The target is a reverse transcriptase zinc-binding domain-containing protein from Coniophora puteana: MKLIQSFPRRKTAVLTQLRTRRLPLNQHLHRIGKRDDPHCEHCPDLDETVRHYLFSCPRWGRARQALMFSLGRDAFTESHLLNDPNGIKEVMKFVDQTGRFRSTFGSVRRTLYSGT

The starting design is a minibinder of 69 residues: QYYYYLFKKYLEYYLDARNRGNDEEIEAIFAWFYSFVRAEGVEEEFARFFRPKSEDAREMFDEFLRRFL

Here is the predicted structure of the unmutated complex.
């Protein structure tokens, strides 16, 4: 019976990190001194920001199409994606579909929720 | 054929955002469209759909090339 506990905890942590720009994307890791550069590994001329991850990086383009199909025009504003309940639901699916943070979510989750 | 449905949707979203003057949405639409075209490898289908269409479709085509090529 882990479904209820794992869903709210993991999703809430990821959402909080997205909203505060603390998701361990390369720009954030650079900002906190954990990397020498902030660049996206797939788009080396661009920083890997939350906006790049959600809107721009072609590596995630297929997962991003699911957002558009579900949200239509509302997918095109960051505020809707991070503040509207339907946007949030679809963004969490996007994060899962990309797999960008599978090992990092474990690390970030353990860092943020260790001792719970 | 499936890609042409998506190209049509992106054109409609672009024209709507352009008519409303919403620069944030315009930027997002091009970013999403670029990410889609590159992820699927459909550059030739994109050119075939957009270039012979209306003046509005050619505008979006030219703007896409300017931003990403």
């Amino acid at each position: 019976m882990k479904l209820i506990q794992s869903f709210p905890r993991r999703k809430t942590a990821v959402l909080t990190q997205l909203r505060t720009r603390r998701l361990p994307l390369n720009q954030h890791l650079h900002r906190i001194g954990k990397r020498d550069d902030p660049h996206c590994e797939h788009c080396p001329d661009l920083d890997e920001t939350v906006r790049h991850y959600l809107f721009s990086c072609p590596r995630w383009g297929r997962a991003r199409q699911a957002l558009m199909f579900s949200l239509g025009r509302d997918a095109f504003t960051e505020s809707h994606l991070l503040n509207d309940p339907n946007g949030i639901k679809e963004v969490m699916k996007f994060v899962d579909q990309t797999g960008r943070f599978r090992s990092t979510f474990g690390s970030v989750r353990r860092t943020l929720y260790s001792g719970t | 054929q499936y890609y042409y449905y998506l190209f049509k949707k992106y054109l409609e979203y672009y024209l709507d955002a352009r008519n409303r003057g919403n620069d944030e949405e315009i930027e997002a639409i091009f970013a999403w469209f670029y990410s889609f075209v590159r992820a699927e490898g459909v550059e030739e289908e994109f050119a075939r759909f957009f270039r012979p269409k209306s003046e509005d479709a050619r505008e979006m085509f030219d703007e896409f090339l300017r931003r990403f090529l």

The site on the target is mostly helical. Phe55, Leu67, Met68, Phe69 and Phe76 form a hydrophobic surface, bordered by Ser56, Arg64, Gln65 and Arg73 and by the loop residues Pro58 and Thr77. The binder meets it with two helices, the first presenting Leu6, Tyr10 and Tyr13, the second Ile29, Trp32 and Ser35. Every structure and binding outcome here is a prediction from a modelled interface, and none is measured. Each design is made from the best one so far, called the baseline, and compared with it.

## Design 1: positions 13, 36, 38 and 40

With Tyr13→His, Phe36→Ala, Arg38→Lys and Glu40→Lys, the binder is expected to bind far less tightly. In the baseline, Tyr13 lies against target Met68, Gly72, Arg73 and Phe76, while Phe36 covers target Gln65, Arg38 meets target Pro58 and Glu40 grazes target Arg62. The variant has no reliable bound structure. Lost aromatic packing is a plausible cause, but no single mutation can be blamed.

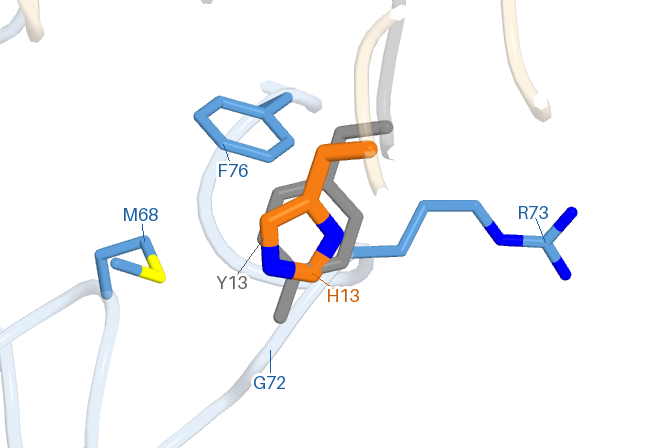
Tyr13→His beside target Met68, Gly72, Arg73 and Phe76, with the old side chain gray, the new one orange and the target's residues blue. The close-ups each come from a single predicted structure, whose polar contacts are dashed; a bond that most other predictions lack is treated as absent in the text.

## Design 2: positions 10 and 34

Against the baseline, Tyr10→Asn with Tyr34→Asn sharply lowers predicted affinity. Tyr10 hydrogen-bonds to target Gln65 and rests on target Met68, and Tyr34, on the second helix, leans on target Pro58. Asparagine is polar but lacks the ring's reach and surface, which may be why the variant cannot be placed with confidence.

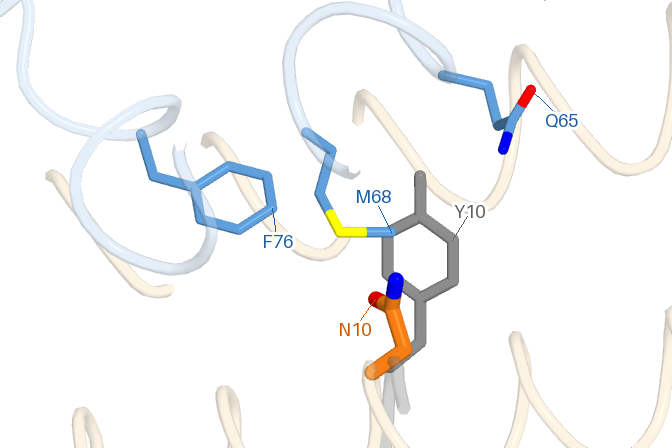
Tyr10→Asn with target Gln65, Met68 and Phe76.

## Design 3: position 38

Relative to the baseline, the Arg38→Gln variant is predicted to bind about the same. Either side chain rests on target Pro58, suggesting that this contact uses the aliphatic stem and has little need of the charge. The starting design remains the baseline.

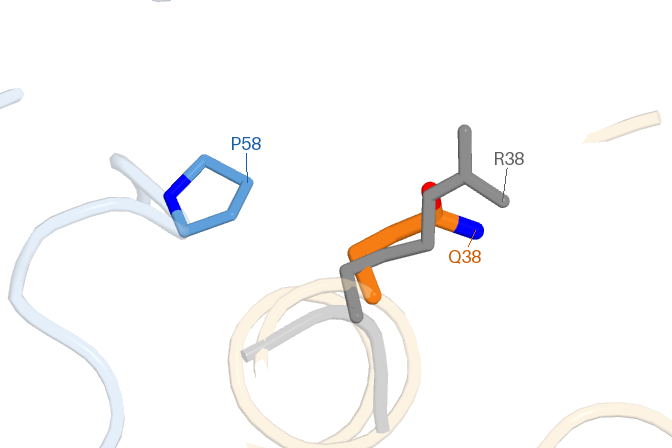
Arg38→Gln beside target Pro58.

## Design 4: positions 13 and 28

The binder is altered by Tyr13→Phe and Ala28→Gly, and its modelled grip tightens. Phe13 keeps the contacts with target Met68, Gly72, Arg73 and Phe76, so the hydroxyl appears dispensable. Ala28 presses on target Phe55 and Phe76, whereas glycine only brushes them. Elsewhere, binder Tyr10, Ser35 and Ala39 gain packing against target Phe76, Ser56 and Pro58, respectively. Trimming may let the helices settle more closely, though the two effects cannot be separated. Both mutations enter the baseline.

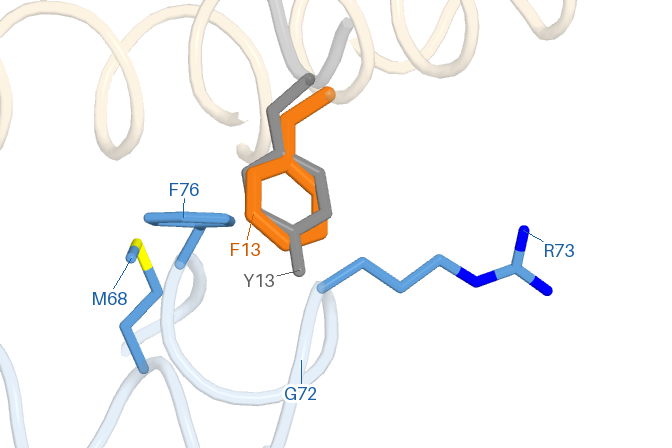
Tyr13→Phe among target Met68, Gly72, Arg73 and Phe76.

## Design 5: position 35

Ser35→Tyr is flagged for a large predicted loss of affinity. The serine, on the second helix, touches target Ser56 and hydrogen-bonds to target Arg64. Tyrosine reaches target Leu46, Ser56 and Pro58 but gives up that bond. The bond from binder Tyr10 to target Gln65 also goes, along with packing by binder Ala31 and Arg38, as though the ring levers the helices out of place.

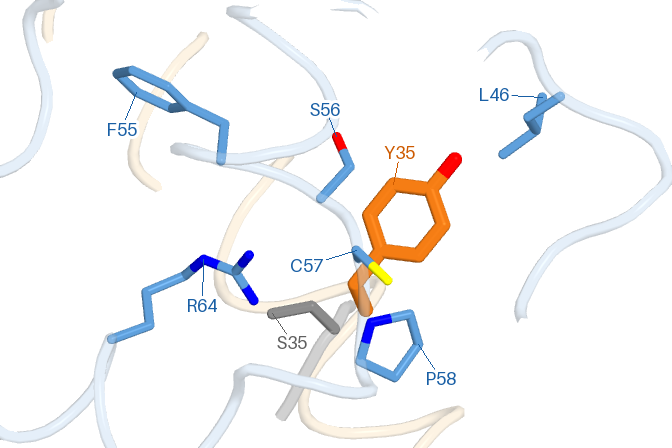
Ser35→Tyr with target Leu46, Ser56, Pro58 and Arg64.

## Design 6: positions 5, 6, 29 and 31

Tyr5→Gln, Leu6→Met, Ile29→Lys and Ala31→Ser together produce much looser predicted binding than the baseline. Target Phe69 ordinarily meets binder Leu6 and, faintly, Tyr5, while binder Ile29 and Ala31 meet target Phe76 and Phe55. No convincing complex emerges. A lysine facing an aromatic surface is a likely liability, but it is not tested alone.

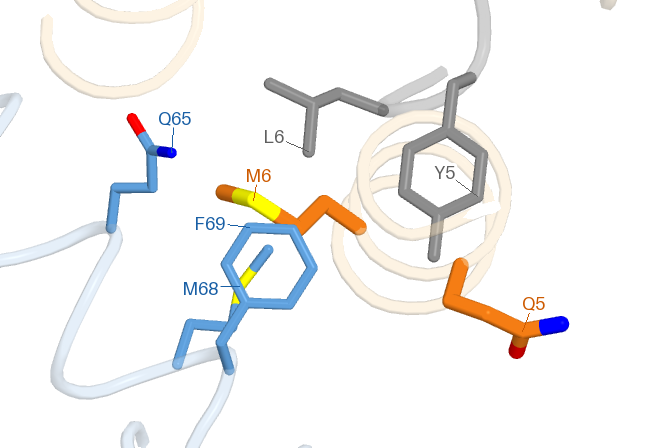
Leu6→Met and Tyr5→Gln near target Gln65, Met68 and Phe69.

## Design 7: position 29

With Ile29→Phe, the binder is expected to bind far less tightly. Isoleucine fits against target Phe76, and its replacement leaves the binding mode uncertain. Both side chains are hydrophobic, so shape seems to matter: a rigid ring may not fit the space that a compact, branched chain fills.

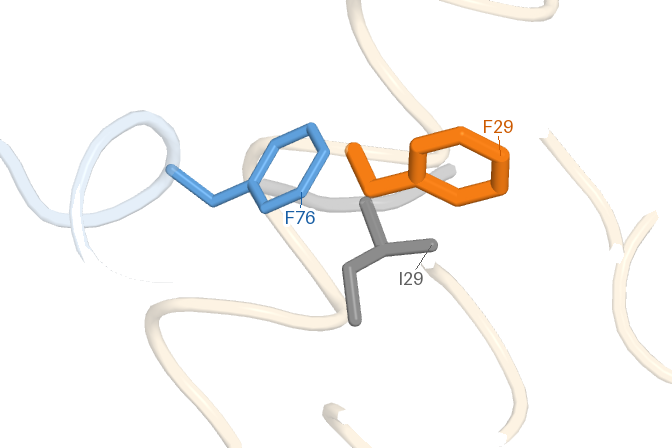
Ile29→Phe beside target Phe76.

## Design 8: position 20

Against the baseline, Arg20→Ile greatly lowers predicted affinity. Arg20, on the first helix, lies along target Arg73 despite their like charges. Removing that apparent repulsion leaves no dependable complex. Arginines can stack, particularly near a carboxylate, and binder Asp16 may supply one through its salt bridge to the same target residue.

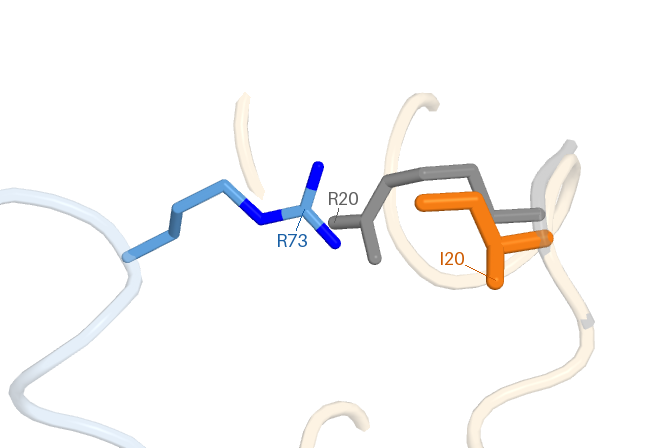
Arg20→Ile beside target Arg73.

## Design 9: positions 10 and 25

Relative to the baseline, a binder with Tyr10→Glu and Glu25→Arg is predicted to bind far worse. Tyr10 bonds to target Gln65 and covers target Met68 and Phe76, and Glu25 touches target Thr77. The new contacts cannot be assigned reliably. A carboxylate would suit the hydrophobic patch poorly, and an arginine could add repulsion near target Arg73, so either might contribute.

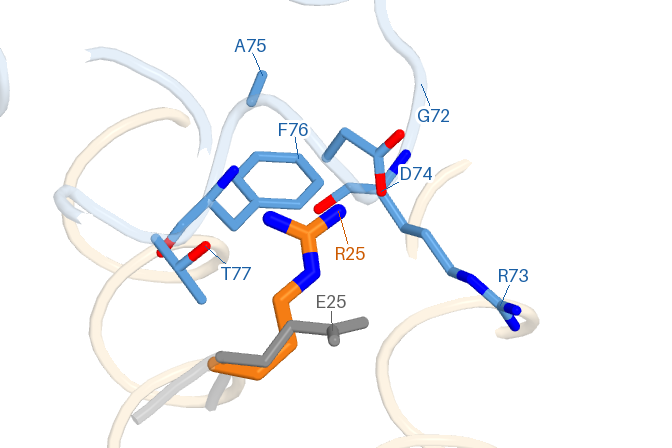
Glu25→Arg, with the variant laid onto the earlier design's pose, near target Arg73, Asp74, Phe76 and Thr77.

## Design 10: position 32

The binder is altered by Trp32→Glu, and its modelled grip loosens drastically. The tryptophan occupies the centre of the site, among target Phe55, Arg64, Leu67, Met68, Ala75 and Phe76. Glutamate yields no credible bound arrangement, presumably because it removes a broad nonpolar surface and puts a charge in a largely hydrophobic pocket.

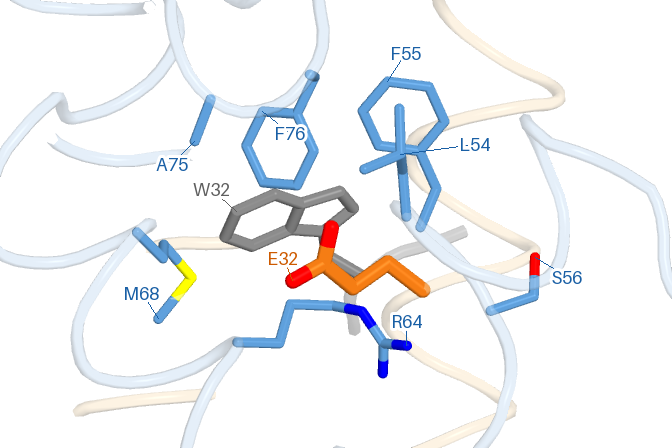
Trp32→Glu among target Phe55, Arg64, Met68, Ala75 and Phe76.

## Design 11: position 39

Ala39→Val is flagged for a large drop in computed affinity. Both residues touch target Pro58 from the second helix, but with valine, binder Leu6 loses target Phe69. The branched side chain may shift the binder, although so modest a change in contacts does not fully explain the loss.

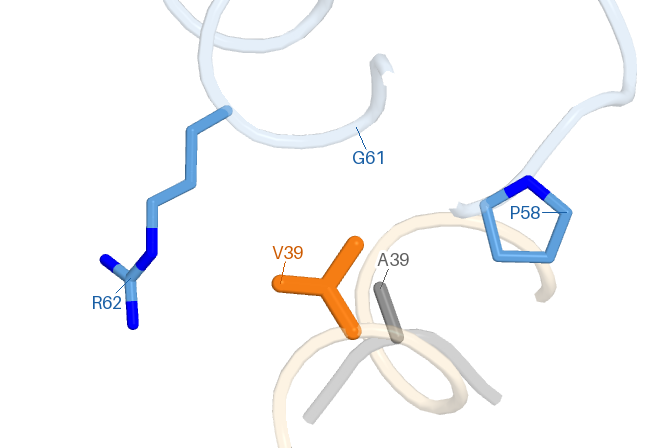
Ala39→Val near target Pro58, Gly61 and Arg62.

## Design 12: position 20

Arg20→Asn, compared with the baseline, produces looser predicted binding. Asparagine scarcely reaches target Arg73, which the arginine lies alongside. Binder Glu25 gains a salt bridge to that residue but leaves target Thr77. The penalty is milder than with isoleucine, suggesting that this position benefits from both length and polarity. Arg20 stays.

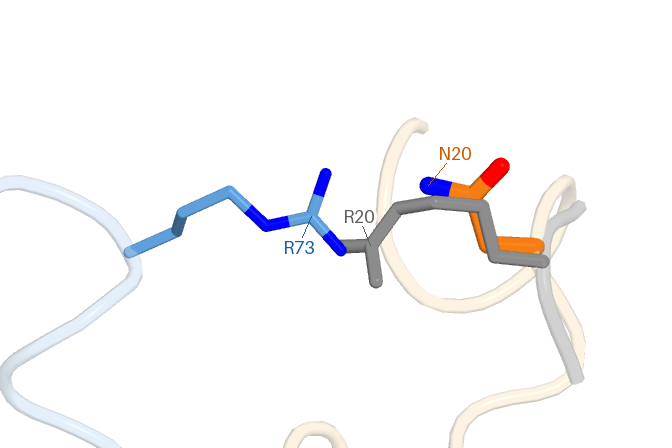
Arg20→Asn beside target Arg73.

## Design 13: positions 13, 20, 28 and 31

With Phe13→His, Arg20→His, Gly28→Leu and Ala31→Pro, binding is expected to be far weaker. The histidines replace a nonpolar ring on target Met68 and Phe76 and a long chain beside target Arg73. Leucine adds bulk near target Phe55 and Phe76, and proline, replacing an alanine on target Phe55, tends to break helices. Any of these could explain why no well-defined complex results.

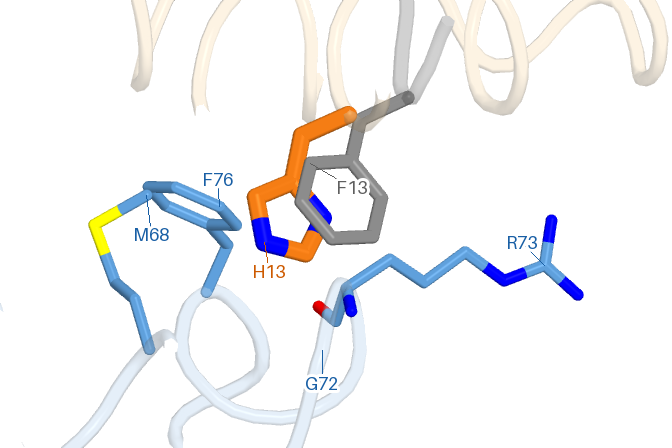
Phe13→His with target Met68, Gly72, Arg73 and Phe76.

## Design 14: positions 13, 25, 35 and 40

Against the baseline, Phe13→Pro, Glu25→Asp, Ser35→Ala and Glu40→Pro steeply lower predicted affinity. In order, they remove the ring on target Met68 and Phe76, shorten the chain touching target Thr77, and delete the groups that hydrogen-bond to target Arg64 and pair with target Arg62. The variant's placement is unresolved, and with a proline in each binding helix, the fold itself may suffer.

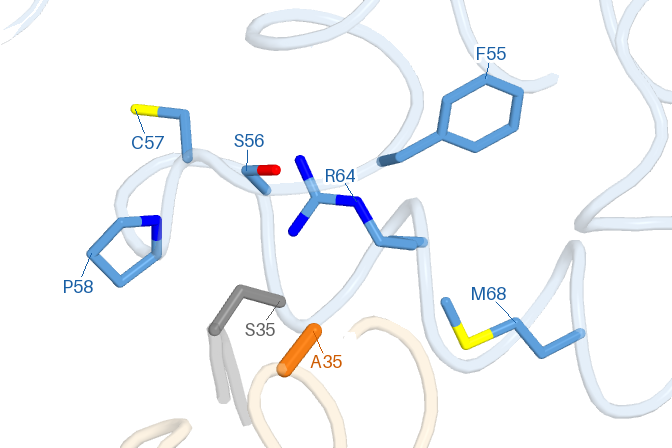
Ser35→Ala near target Ser56, Pro58 and Arg64.

## Design 15: position 32

Relative to the baseline, the Trp32→Phe variant is predicted to bind better. The smaller ring retains target Phe55, Arg64, Leu67, Met68, Ala75 and Phe76 as neighbours, while binder Tyr10 loses its hydrogen bond to target Gln65. The contacts alone therefore do not explain the gain. Taken with the glutamate result, it suggests a pocket that favors a nonpolar ring and holds phenylalanine more comfortably. Phe32 joins the baseline.

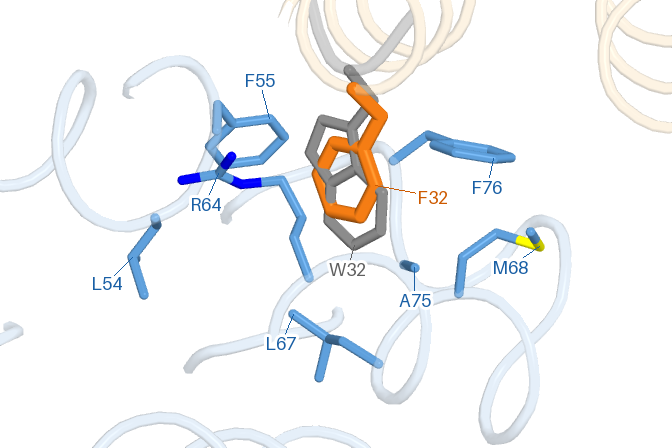
Trp32→Phe among target Phe55, Arg64, Leu67, Met68, Ala75 and Phe76.

## Design 16: positions 6, 20, 25 and 29

The binder is altered by Leu6→Phe, Arg20→Met, Glu25→Arg and Ile29→Glu, and its computed grip is greatly loosened. The original residues meet target Phe69, Arg73, Thr77 and Phe76, respectively, and their replacements give no trustworthy structure of the complex. As in design 6, a charge at position 29 is one suspect among several.

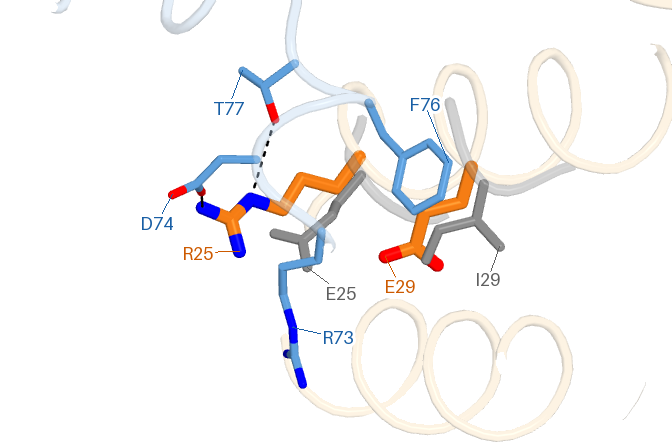
Glu25→Arg and Ile29→Glu near target Arg73, Asp74, Phe76 and Thr77.

## Design 17: positions 12, 31, 68 and 69

The combination of Glu12→Asn, Ala31→Gly, Phe68→Tyr and Leu69→Gln is flagged for a predicted gain in affinity. Binder positions 12, 68 and 69 make no lasting contact with the target before or after. Ala31 rests on target Phe55, whereas glycine only skims target Phe55 and Ser56. Binder Glu24 gains a hydrogen bond to the backbone of target Glu78, and binder Tyr34 takes over from Ala39 against target Pro58. Losing the methyl group may reseat the second helix, but the other mutations could act indirectly. All four are carried forward.

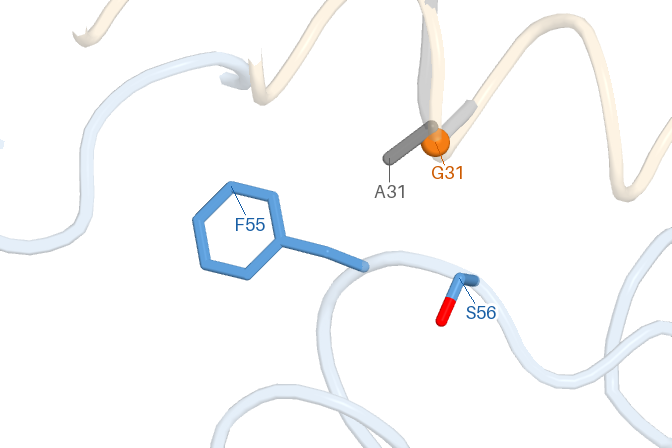
Ala31→Gly beside target Phe55 and Ser56.

## Design 18: positions 6, 9, 32 and 35

Leu6→Tyr, Lys9→Leu, Phe32→Trp and Ser35→Gln, compared with the baseline, produce far looser predicted binding. Leu6 and Lys9 both touch target Phe69, and the lysine also reaches target Met68, but neither replacement holds a steady contact. Trp32 keeps a backbone hydrogen bond to target Phe55 while losing packing with target Phe55, Leu67 and Ala75. Gln35 still bonds to target Arg64. Binder Tyr10 and Phe13 both lose target Met68, and new bonds from binder Glu24 to target Ser79 do not compensate. Added bulk on the second helix may be lifting the first away.

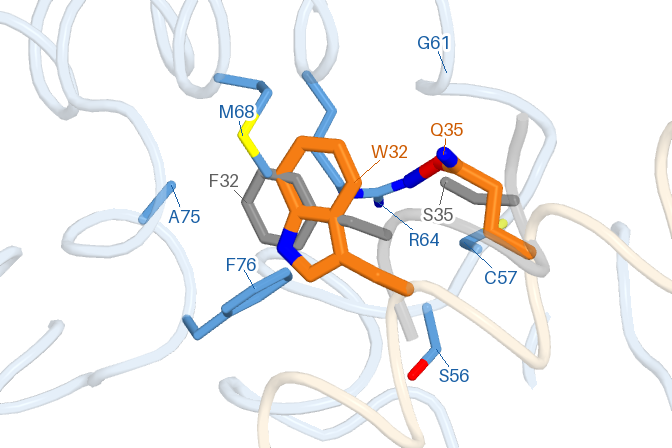
Phe32→Trp and Ser35→Gln with target Ser56, Arg64, Met68 and Phe76.

## What the target favors

The best binder is design 17, predicted to bind far more tightly than the starting design. It carries Glu12→Asn, Tyr13→Phe, Ala28→Gly, Ala31→Gly, Trp32→Phe, Phe68→Tyr and Leu69→Gln.

Its sequence is: QYYYYLFKKYLNFYLDARNRGNDEEIEGIFGFFYSFVRAEGVEEEFARFFRPKSEDAREMFDEFLRRYQ

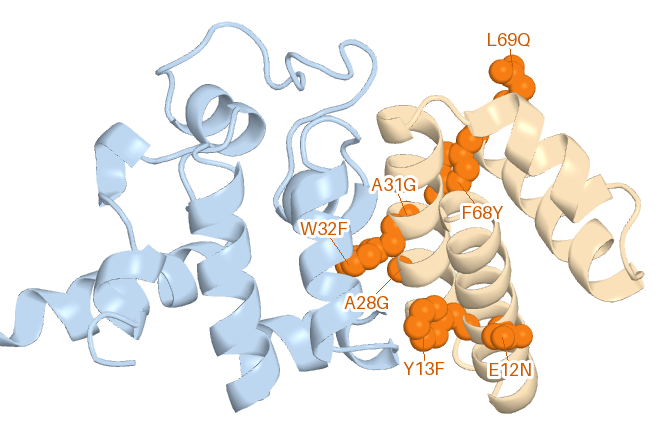
The final complex, with the target pale blue, the binder pale orange and the side chains that differ from the start as orange spheres.

The predictions favor a closely fitted hydrophobic centre. Binder Phe32 fills the pocket between target Phe55, Met68 and Phe76 and is preferred to tryptophan. Binder Tyr10 and Phe13 lay further rings over target Met68 and Phe76, and a compact isoleucine suits position 29. Binder Leu6 and Lys9 extend the contact to target Phe69.

Around this centre, the favored second helix has small residues: Ala39, a Ser35 that bonds to target Arg64, and glycines at 28 and 31, although each glycine arrives only alongside other mutations. At the polar rim, the best model has binder Asp16 and Arg20 against target Arg73, and binder Glu24 and Glu25 against target Thr77, while position 38 also accepts glutamine.

The predictions argue against charge at binder position 32, extra bulk at 29, 35 or 39, and shortening Arg20 merely to relieve a like-charge pair. Less directly, from combined mutations, they also disfavor charges at 10 or 29 and prolines in the binding helices.